# Single substitutions in a nanobody against a Pseudomonas DUF3757 protein

The starting design is a 122-residue nanobody that lies across the strands of its target, a DUF3757 domain-containing protein from an unclassified Pseudomonas, touching it with all three CDR loops and part of the framework. The structures and binding effects described here are model predictions, and experiments might show something different.

The target sequence, which may be one domain of the protein: MLDAPKPSNGVLPMRSFSLAAAVAVLVMSEQALAATCPATSDIEQRASESGGFLYAAKGNWRGENPSAGKEDLPTLKFVNAKITDQAVICRYEGGTAAFLSLSRPTTAKATGSAWKNNTCEGEVGSCAFD

The starting nanobody: QVQLVESGGGLVQAGGSLRLSCAASGSNSRLLDMGWYRQAPGKQRELVAVIIDLGHKHYADSVEGRSTISSDNAKNTVYLQLSSLKPEDTAVYYCNAFFEIHGGGVYFKYYWGQGTQVTVSS

Co-folded model of the target and the binder:
Amino acid sequence: MLDAPKPSNGVLPMRSFSLAAAVAVLVMSEQALAATCPATSDIEQRASESGGFLYAAKGNWRGENPSAGKEDLPTLKFVNAKITDQAVICRYEGGTAAFLSLSRPTTAKATGSAWKNNTCEGEVGSCAFD
Amino acid sequence: QVQLVESGGGLVQAGGSLRLSCAASGSNSRLLDMGWYRQAPGKQRELVAVIIDLGHKHYADSVEGRSTISSDNAKNTVYLQLSSLKPEDTAVYYCNAFFEIHGGGVYFKYYWGQGTQVTVSS
């Protein structure tokens, strides 16, 4: 009747700690950079059952345009961003009549240099937020 | 609830003008974008004009130079002035508004008016 040895046998604990340490390092390398409105190349579209298109981007961005055509997306360029107390709104316009508002429900703080009264126009890089 | 009420449509001779208006109202919501779309018989709904923050305006090529979108923020009302009207401008004109809706959570929705008919006779 002897106690079972602790799981501190050199094989199991060392392998587990090495893997955990590597994962922690990867998490610590996540961006400290401020966010911006999605680039149009990062926006995905899918046909809507009610006509037009639905839009999404990584980071819980969503939008729709019931009069949009498939070819509108590559023509879109950033127009402005707006911060409300409950969301960030990104607006894009393009081509002949393309227009899109993307929205992300979040609390955000303006950090870019071009913000004025929680609205930012100009280049997307000047409209950063946290 | 959000409501949009259009007015100002009607029958007009080619070369004439019309001013459409749309009043927006709603509780527990924030108005973000307003605009006008139109739909002719047998065609898809198309953008005419939109107005957003700071008075930025975007027009479809088909109406640029013949239309002006404007707003009266004190009345939550958007206007579309159409001039030099042509028979091909005949359509139902819809007011459109994009709202941030507040209630158990936050979500976003486009609302449409019931439409106002514009008919341009030759």
């Amino acid at each position: 009747m002897l106690d079972a040895p602790k799981p501190s046998n050199g094989v199991l604990p060392m392998r587990s700690f090495s893997l955990a340490a590597a994962v922690a390092v990867l998490v610590m390398s996540e961006q400290a950079l401020a966010a911006t409105c999605p680039a149009t190349s990062d926006i995905e579209q899918r046909a809507s059952e009610s006509g037009g298109f639905l839009y999404a981007a990584k980071g819980n961005w969503r939008g729709e345009n019931p009069s949009a055509g498939k070819e509108d997306l590559p023509t879109l360029k950033f127009v402005n961003a707006k911060i409300t107390d409950q969301a960030v709104i990104c607006r894009y316009e393009g081509g002949t009549a393309a227009f899109l508002s993307l929205s992300r429900p979040t609390t955000a703080k303006a950090t870019g240099s071009a913000w004025k009264n929680n609205t930012c126009e100009g280049e997307v890089g000047s409209c950063a937020f946290d | 609830q959000v409501q949009l009420v259009e007015s100002g449509g009607g029958l007009v001779q080619a070369g004439g003008s019309l001013r459409l208006s749309c009043a927006a109202s709603g509780s527990n919501s924030r108005l973000l974008d307003m605009g006008w779309y139109r739909q002719a018989p047998g065609k898809q709904r198309e953008l005419v004009a939109v107005i957003i923050d700071l008075g930025h305006k975007h027009y479809a090529d088909s109406v640029e130079g013949r239309s002006t979108i404007s707003s009266d923020n004190a009345k939550n009302t958007v206007y579309l002035q159409l001039s030099s009207l042509k028979p091909e401008d005949t359509a139902v004109y819809y007011c459109n508004a994009f709202f941030e809706i507040h209630g158990g959570g936050v979500y976003f929705k486009y609302y449409w008016g019931q439409g106002t008919q514009v008919t341009v006779s030759s």

Residues are numbered sequentially along each chain, not by an antibody scheme. The binder's CDR1 and CDR2 meet a basic patch formed by the target's K82 and R91, and CDR2 extends to the target's E93 and F99. CDR3 lies over target residues T84 to A87 and the strand bearing S101 and S103, while the framework rests against the target loops at P66, S67, T96 and A97. Each round makes one substitution in the parent, the best design up to that point.

## 1. V106->N

V106, in the binder's CDR3, rests against the target's Q86. Replacing it with the polar asparagine gives a predicted loss. N106 still reaches Q86, and binder R45 gains a contact with target S67, but binder H102 leaves Q86 and binder D33 leaves target F99. The cost may lie in these small rearrangements.

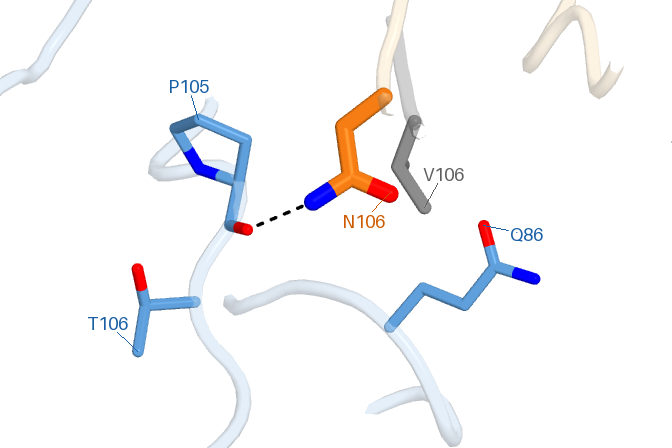
V106->N beside target Q86, P105 and T106, with the old side chain in gray, the new one in orange and target residues in blue. Dashes in these pictures mark polar contacts in a single prediction; only those that persist from model to model count as bonds in the text.

## 2. H58->K

In CDR2, H58 lies against the target's E93, hydrogen bonding to it and to the backbone of target A98. Lysine here is predicted to be harmful. It touches E93 and finds the backbone of target G94, but loses both original hydrogen bonds and forms no salt bridge. Binder D33 also loses contact with target F99. The ring's geometry probably matters more than a positive charge near the glutamate.

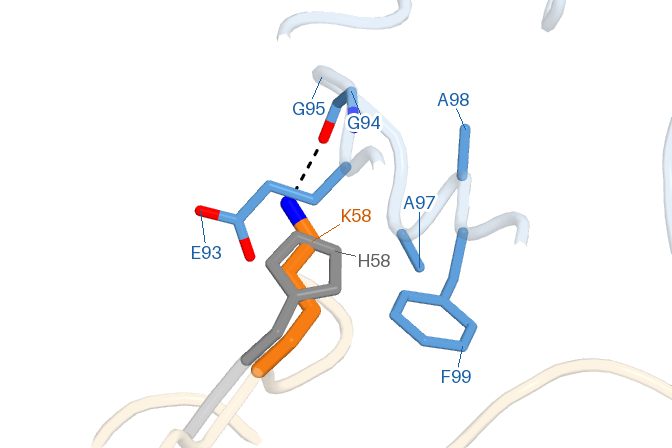
H58->K with target E93, G94, A98 and F99.

## 3. D33->S

The binder's D33, in CDR1, forms a salt bridge with the target's R91, a hydrogen bond with its S101 and a contact with its F99. Serine brings a large predicted loss, and the nanobody can no longer be placed reliably on the target. A short, neutral side chain cannot pair with the charge of R91, which is the likely cause.

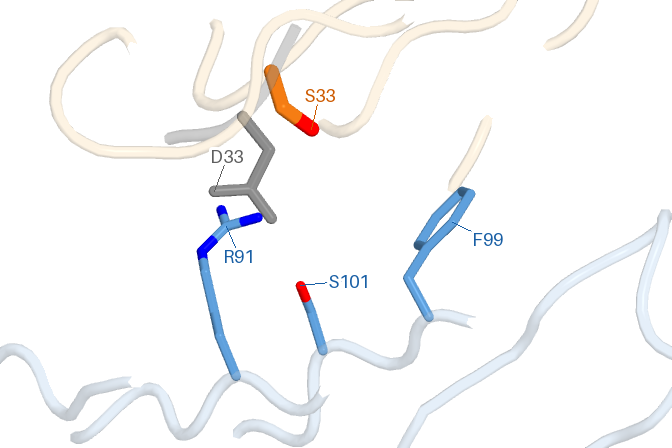
D33->S with target R91, F99 and S101.

## 4. D53->G

D53 in CDR2 lies against the target's K82 and forms salt bridges with both K82 and R91. Changing it to glycine is predicted to be very harmful. The binding arrangement becomes uncertain, plausibly because two ion pairs disappear at once and the loop gains flexibility.

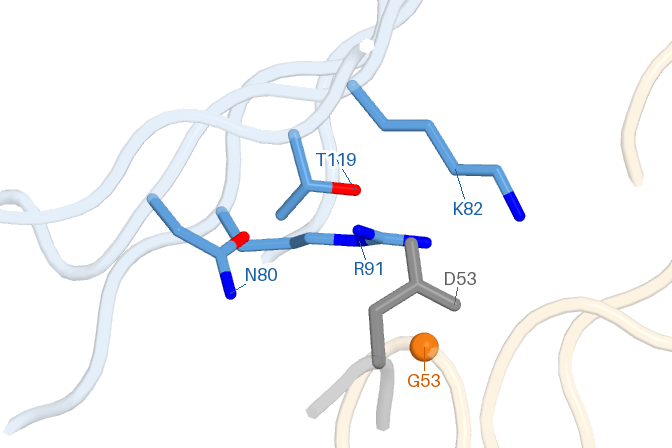
D53->G with target N80, K82, R91 and T119.

## 5. H56->G

The binder's H56, also in CDR2, touches target V79 and hydrogen bonds to target E93. With glycine, the predicted loss is large. No dependable model of the complex results, which suggests that the ring's packing, its hydrogen bond or both help hold CDR2 in place.

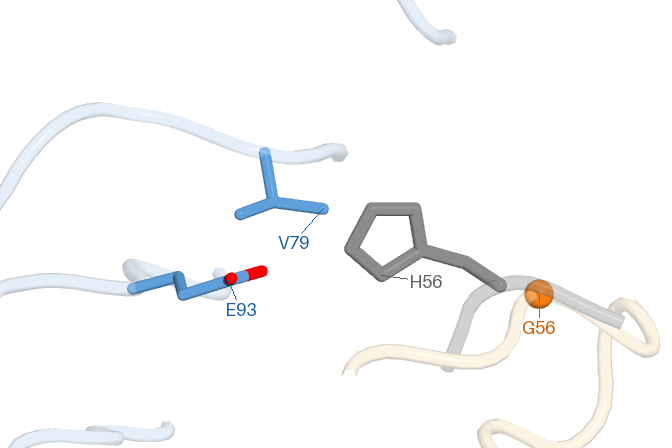
H56->G with target V79 and E93.

## 6. D33->F

This round puts an aromatic ring in place of binder D33, the partner of target R91, F99 and S101. The result is a large predicted loss, with no clearly defined complex. Phenylalanine could in principle stack on arginine or another ring, but its failure alongside serine points to a need for the carboxylate.

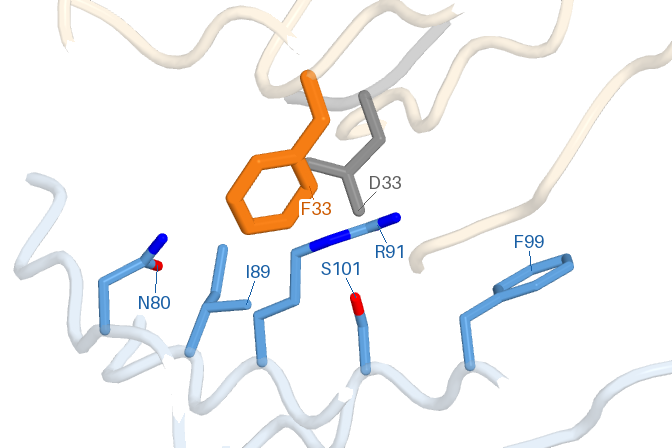
D33->F with target I89, R91, F99 and S101.

## 7. K57->T

K57 sits between the two CDR2 histidines and makes no consistent contact with the target. Threonine is predicted to be helpful, and this design becomes the parent. T57 only grazes the target's E93, so direct contacts do not explain the gain. An effect on the shape of the loop is one possibility.

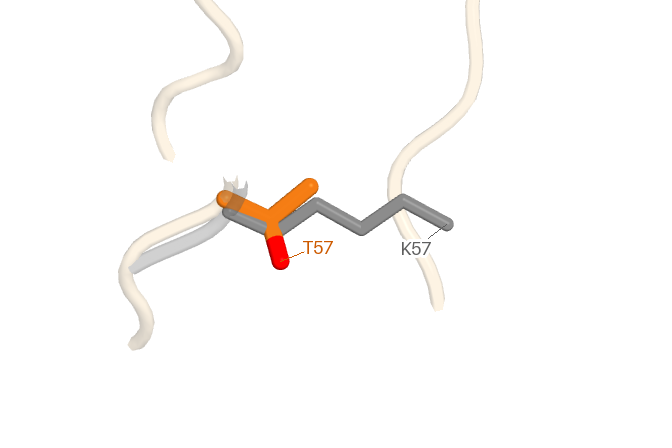
K57->T, with no target residue near enough to be drawn.

## 8. D53->Y

Tyrosine now replaces binder D53, which bridges the target's K82 and R91. A large predicted loss follows, and the nanobody's position is unresolved. Since both glycine and a bulky ring fare badly here, the missing negative charge is the simplest shared explanation.

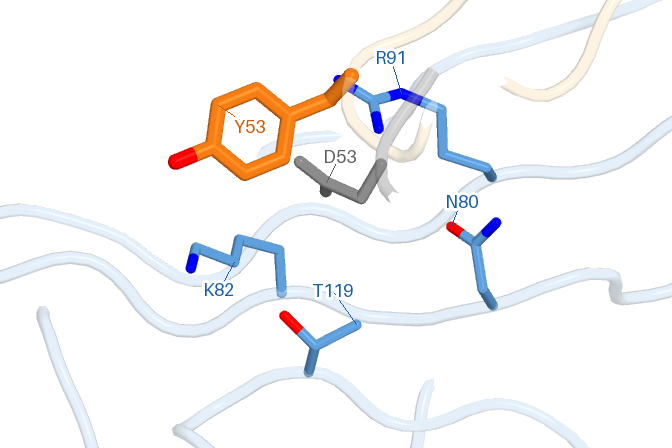
D53->Y with target N80, K82, R91 and T119.

## 9. L32->G

L32 in CDR1 nestles against the target's K82 and I89, while its backbone hydrogen bonds to target R91. Removing its side chain is predicted to be very harmful and leaves no trustworthy placement. Glycine could still offer the backbone bond, so lost hydrophobic packing or a looser loop is probably responsible.

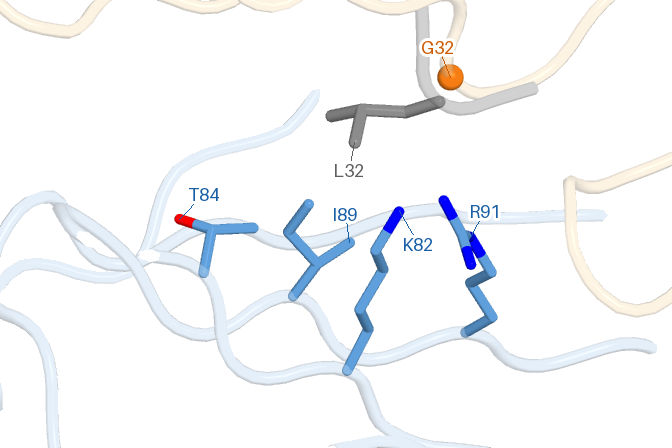
L32->G with target K82, T84, I89 and R91.

## 10. H102->R

H102 in CDR3 contacts the target's Q86. The change to arginine is a predicted loss. R102 forms a salt bridge with target D85, but the Q86 contact goes, as does the packing of binder E100 on target T84 and of binder F108 on target P105. The new ion pair apparently does not repay the disturbance to CDR3.

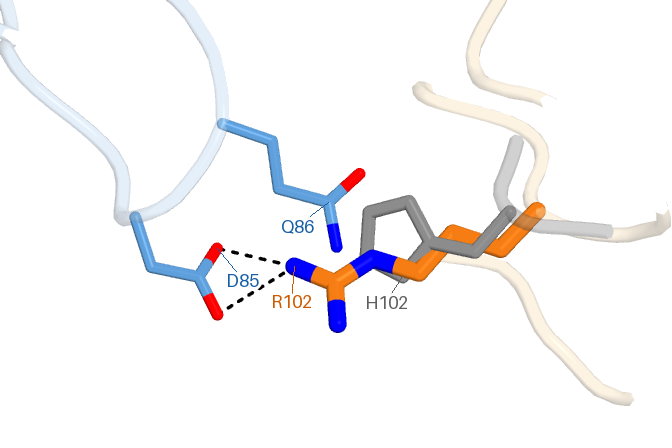
H102->R with target D85 and Q86.

## 11. H56->Y

Binder H56, which touches target V79 and hydrogen bonds to target E93, is exchanged for a larger ring. Tyrosine is predicted to be very harmful. It keeps the V79 contact but not the hydrogen bond, and binder D33 and L54 lose touch with target F99 and E121, respectively. Taken with the glycine result, this suggests that packing alone is insufficient and that the bond to E93 matters.

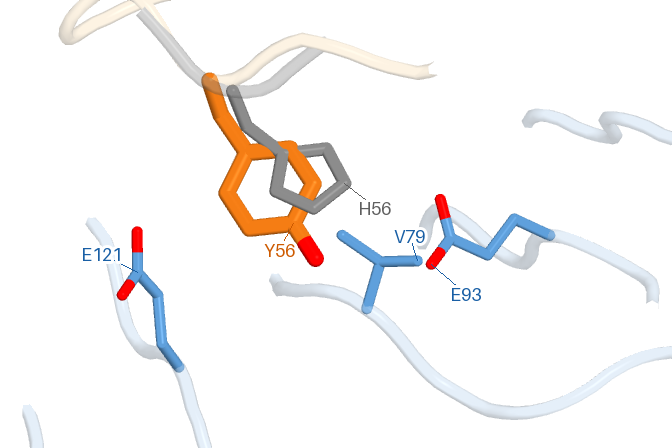
H56->Y with target V79, E93 and E121.

## 12. Y110->H

Y110, near the end of CDR3, leans on the target's E64. Histidine yields a predicted gain and joins T57 in the parent. H110 touches the same glutamate, so the contacts give no clear reason. A smaller ring that can carry positive charge may suit this acidic neighbor better.

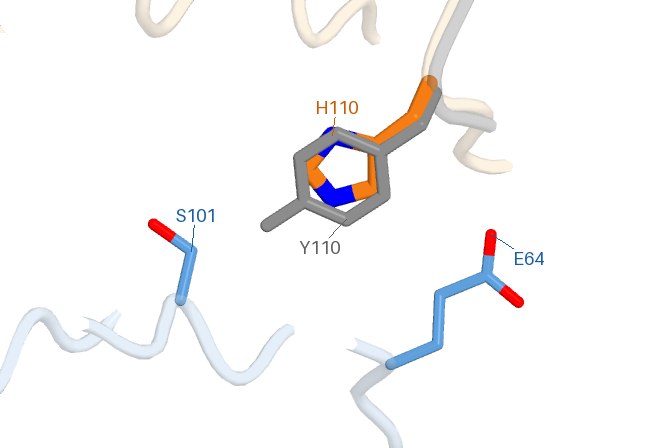
Y110->H with target E64 and S101.

## 13. T57->I

The binder's T57, which only brushes target E93, becomes isoleucine. The predicted loss is large, and threonine stays. I57 makes the same marginal contact, leaving the result unexplained by the interface. Both residues are beta-branched, so branching alone cannot account for threonine's advantage over lysine. Its small size or hydroxyl group might.

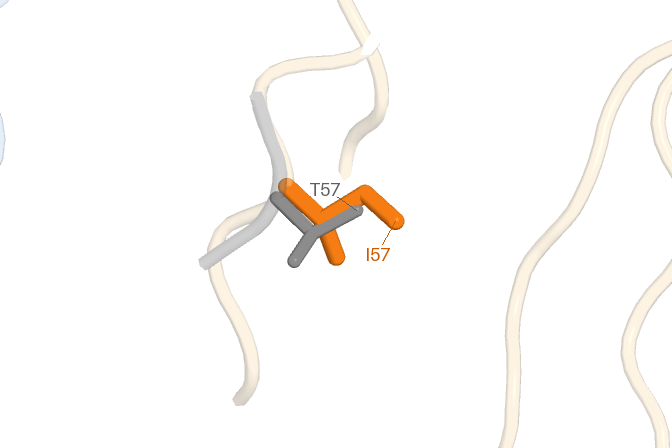
T57->I, with no target residue within drawing range.

## 14. I52->D

I52 in CDR2 lies against the target's R91 and F99. Aspartate is predicted to be helpful and is carried forward with T57 and H110. D52 gives up F99 but stays against R91, adding a salt bridge to it and a hydrogen bond to target N80. In the framework, Y37 now touches target P66, R45 hydrogen bonds to the P66 backbone, and the backbone of L47 bonds to target S67. Another carboxylate probably complements the basic patch better than a hydrocarbon does, and may help the framework settle.

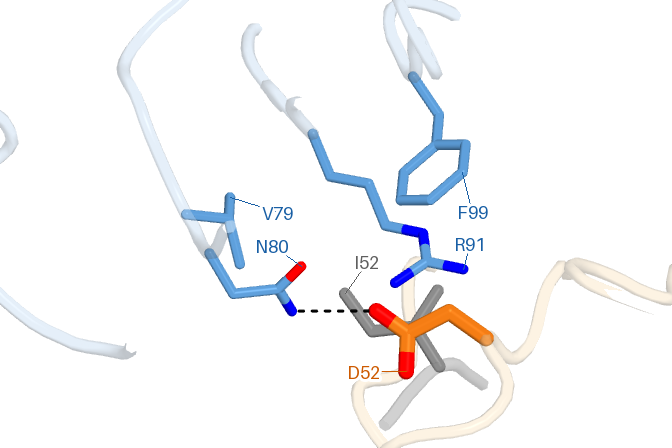
I52->D with target V79, N80, R91 and F99.

## 15. F98->W

The binder's F98, at the start of CDR3, touches target S101. Tryptophan is predicted to be harmless but offers no clear gain, so the parent keeps phenylalanine. W98 reaches the target's I89 and S103 as well as S101. There seems to be room for the larger ring, though filling it adds little.

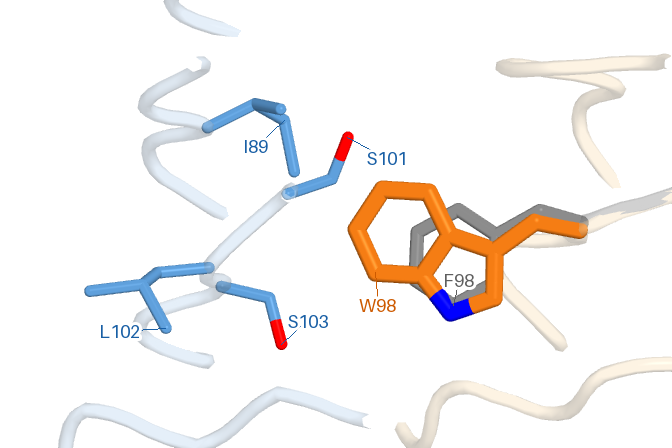
F98->W with target I89, S101, L102 and S103.

## 16. Y59->H

Y59 in CDR2 makes only glancing contact with the target's T96. With histidine, predicted binding is essentially unchanged, and the parent is retained. H59 is just as peripheral. Binder L32 loses contact with target K82, and binder H58 loses hydrogen bonds to the backbone of target G95 and T96, apparently at little cost.

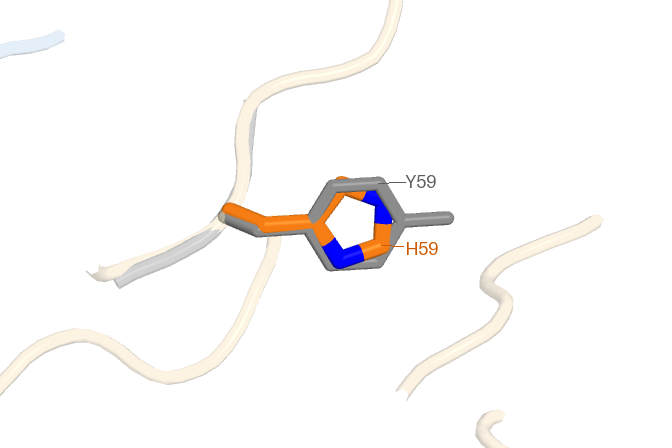
Y59->H, with no target residue close enough to appear.

## The final design and what the target favors

The best design carries I52->D/K57->T/Y110->H. Together they give a large predicted gain over the start, with a confidently modelled interface in which H110 also hydrogen bonds to the backbone of target E64 and touches target P66.

The final nanobody: QVQLVESGGGLVQAGGSLRLSCAASGSNSRLLDMGWYRQAPGKQRELVAVIDDLGHTHYADSVEGRSTISSDNAKNTVYLQLSSLKPEDTAVYYCNAFFEIHGGGVYFKHYWGQGTQVTVSS

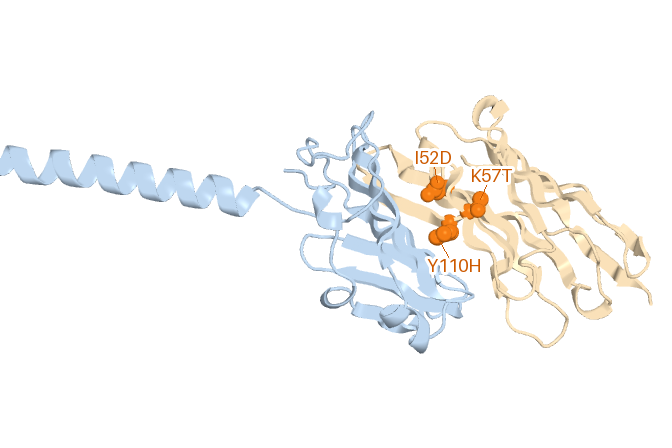
The final complex, with the target in pale blue, the binder in pale orange and the side chains of I52->D/K57->T/Y110->H as orange spheres.

Above all, the predictions favor acidic side chains facing the target's K82 and R91, supplied by aspartates at binder positions 33, 52 and 53. Beside them, they favor leucine at binder position 32 against target K82 and I89, and histidines at 56 and 58 to hydrogen bond with target E93. Threonine is the best of the residues tried at binder position 57, although it hardly meets the target, and histidine is preferred to tyrosine at 110, next to target E64. Binder positions 59 and 98 tolerate the alternative rings tried.

The predictions argue against neutral replacements for the binder's D33 or D53, glycine at 32 or 56, tyrosine at 56 and isoleucine at 57, and less strongly against lysine at 58, arginine at 102 and asparagine at 106. Complementary charge appears to pay at the target's basic patch, whereas the lysine and arginine introduced near its acidic residues cost existing contacts and lower predicted binding.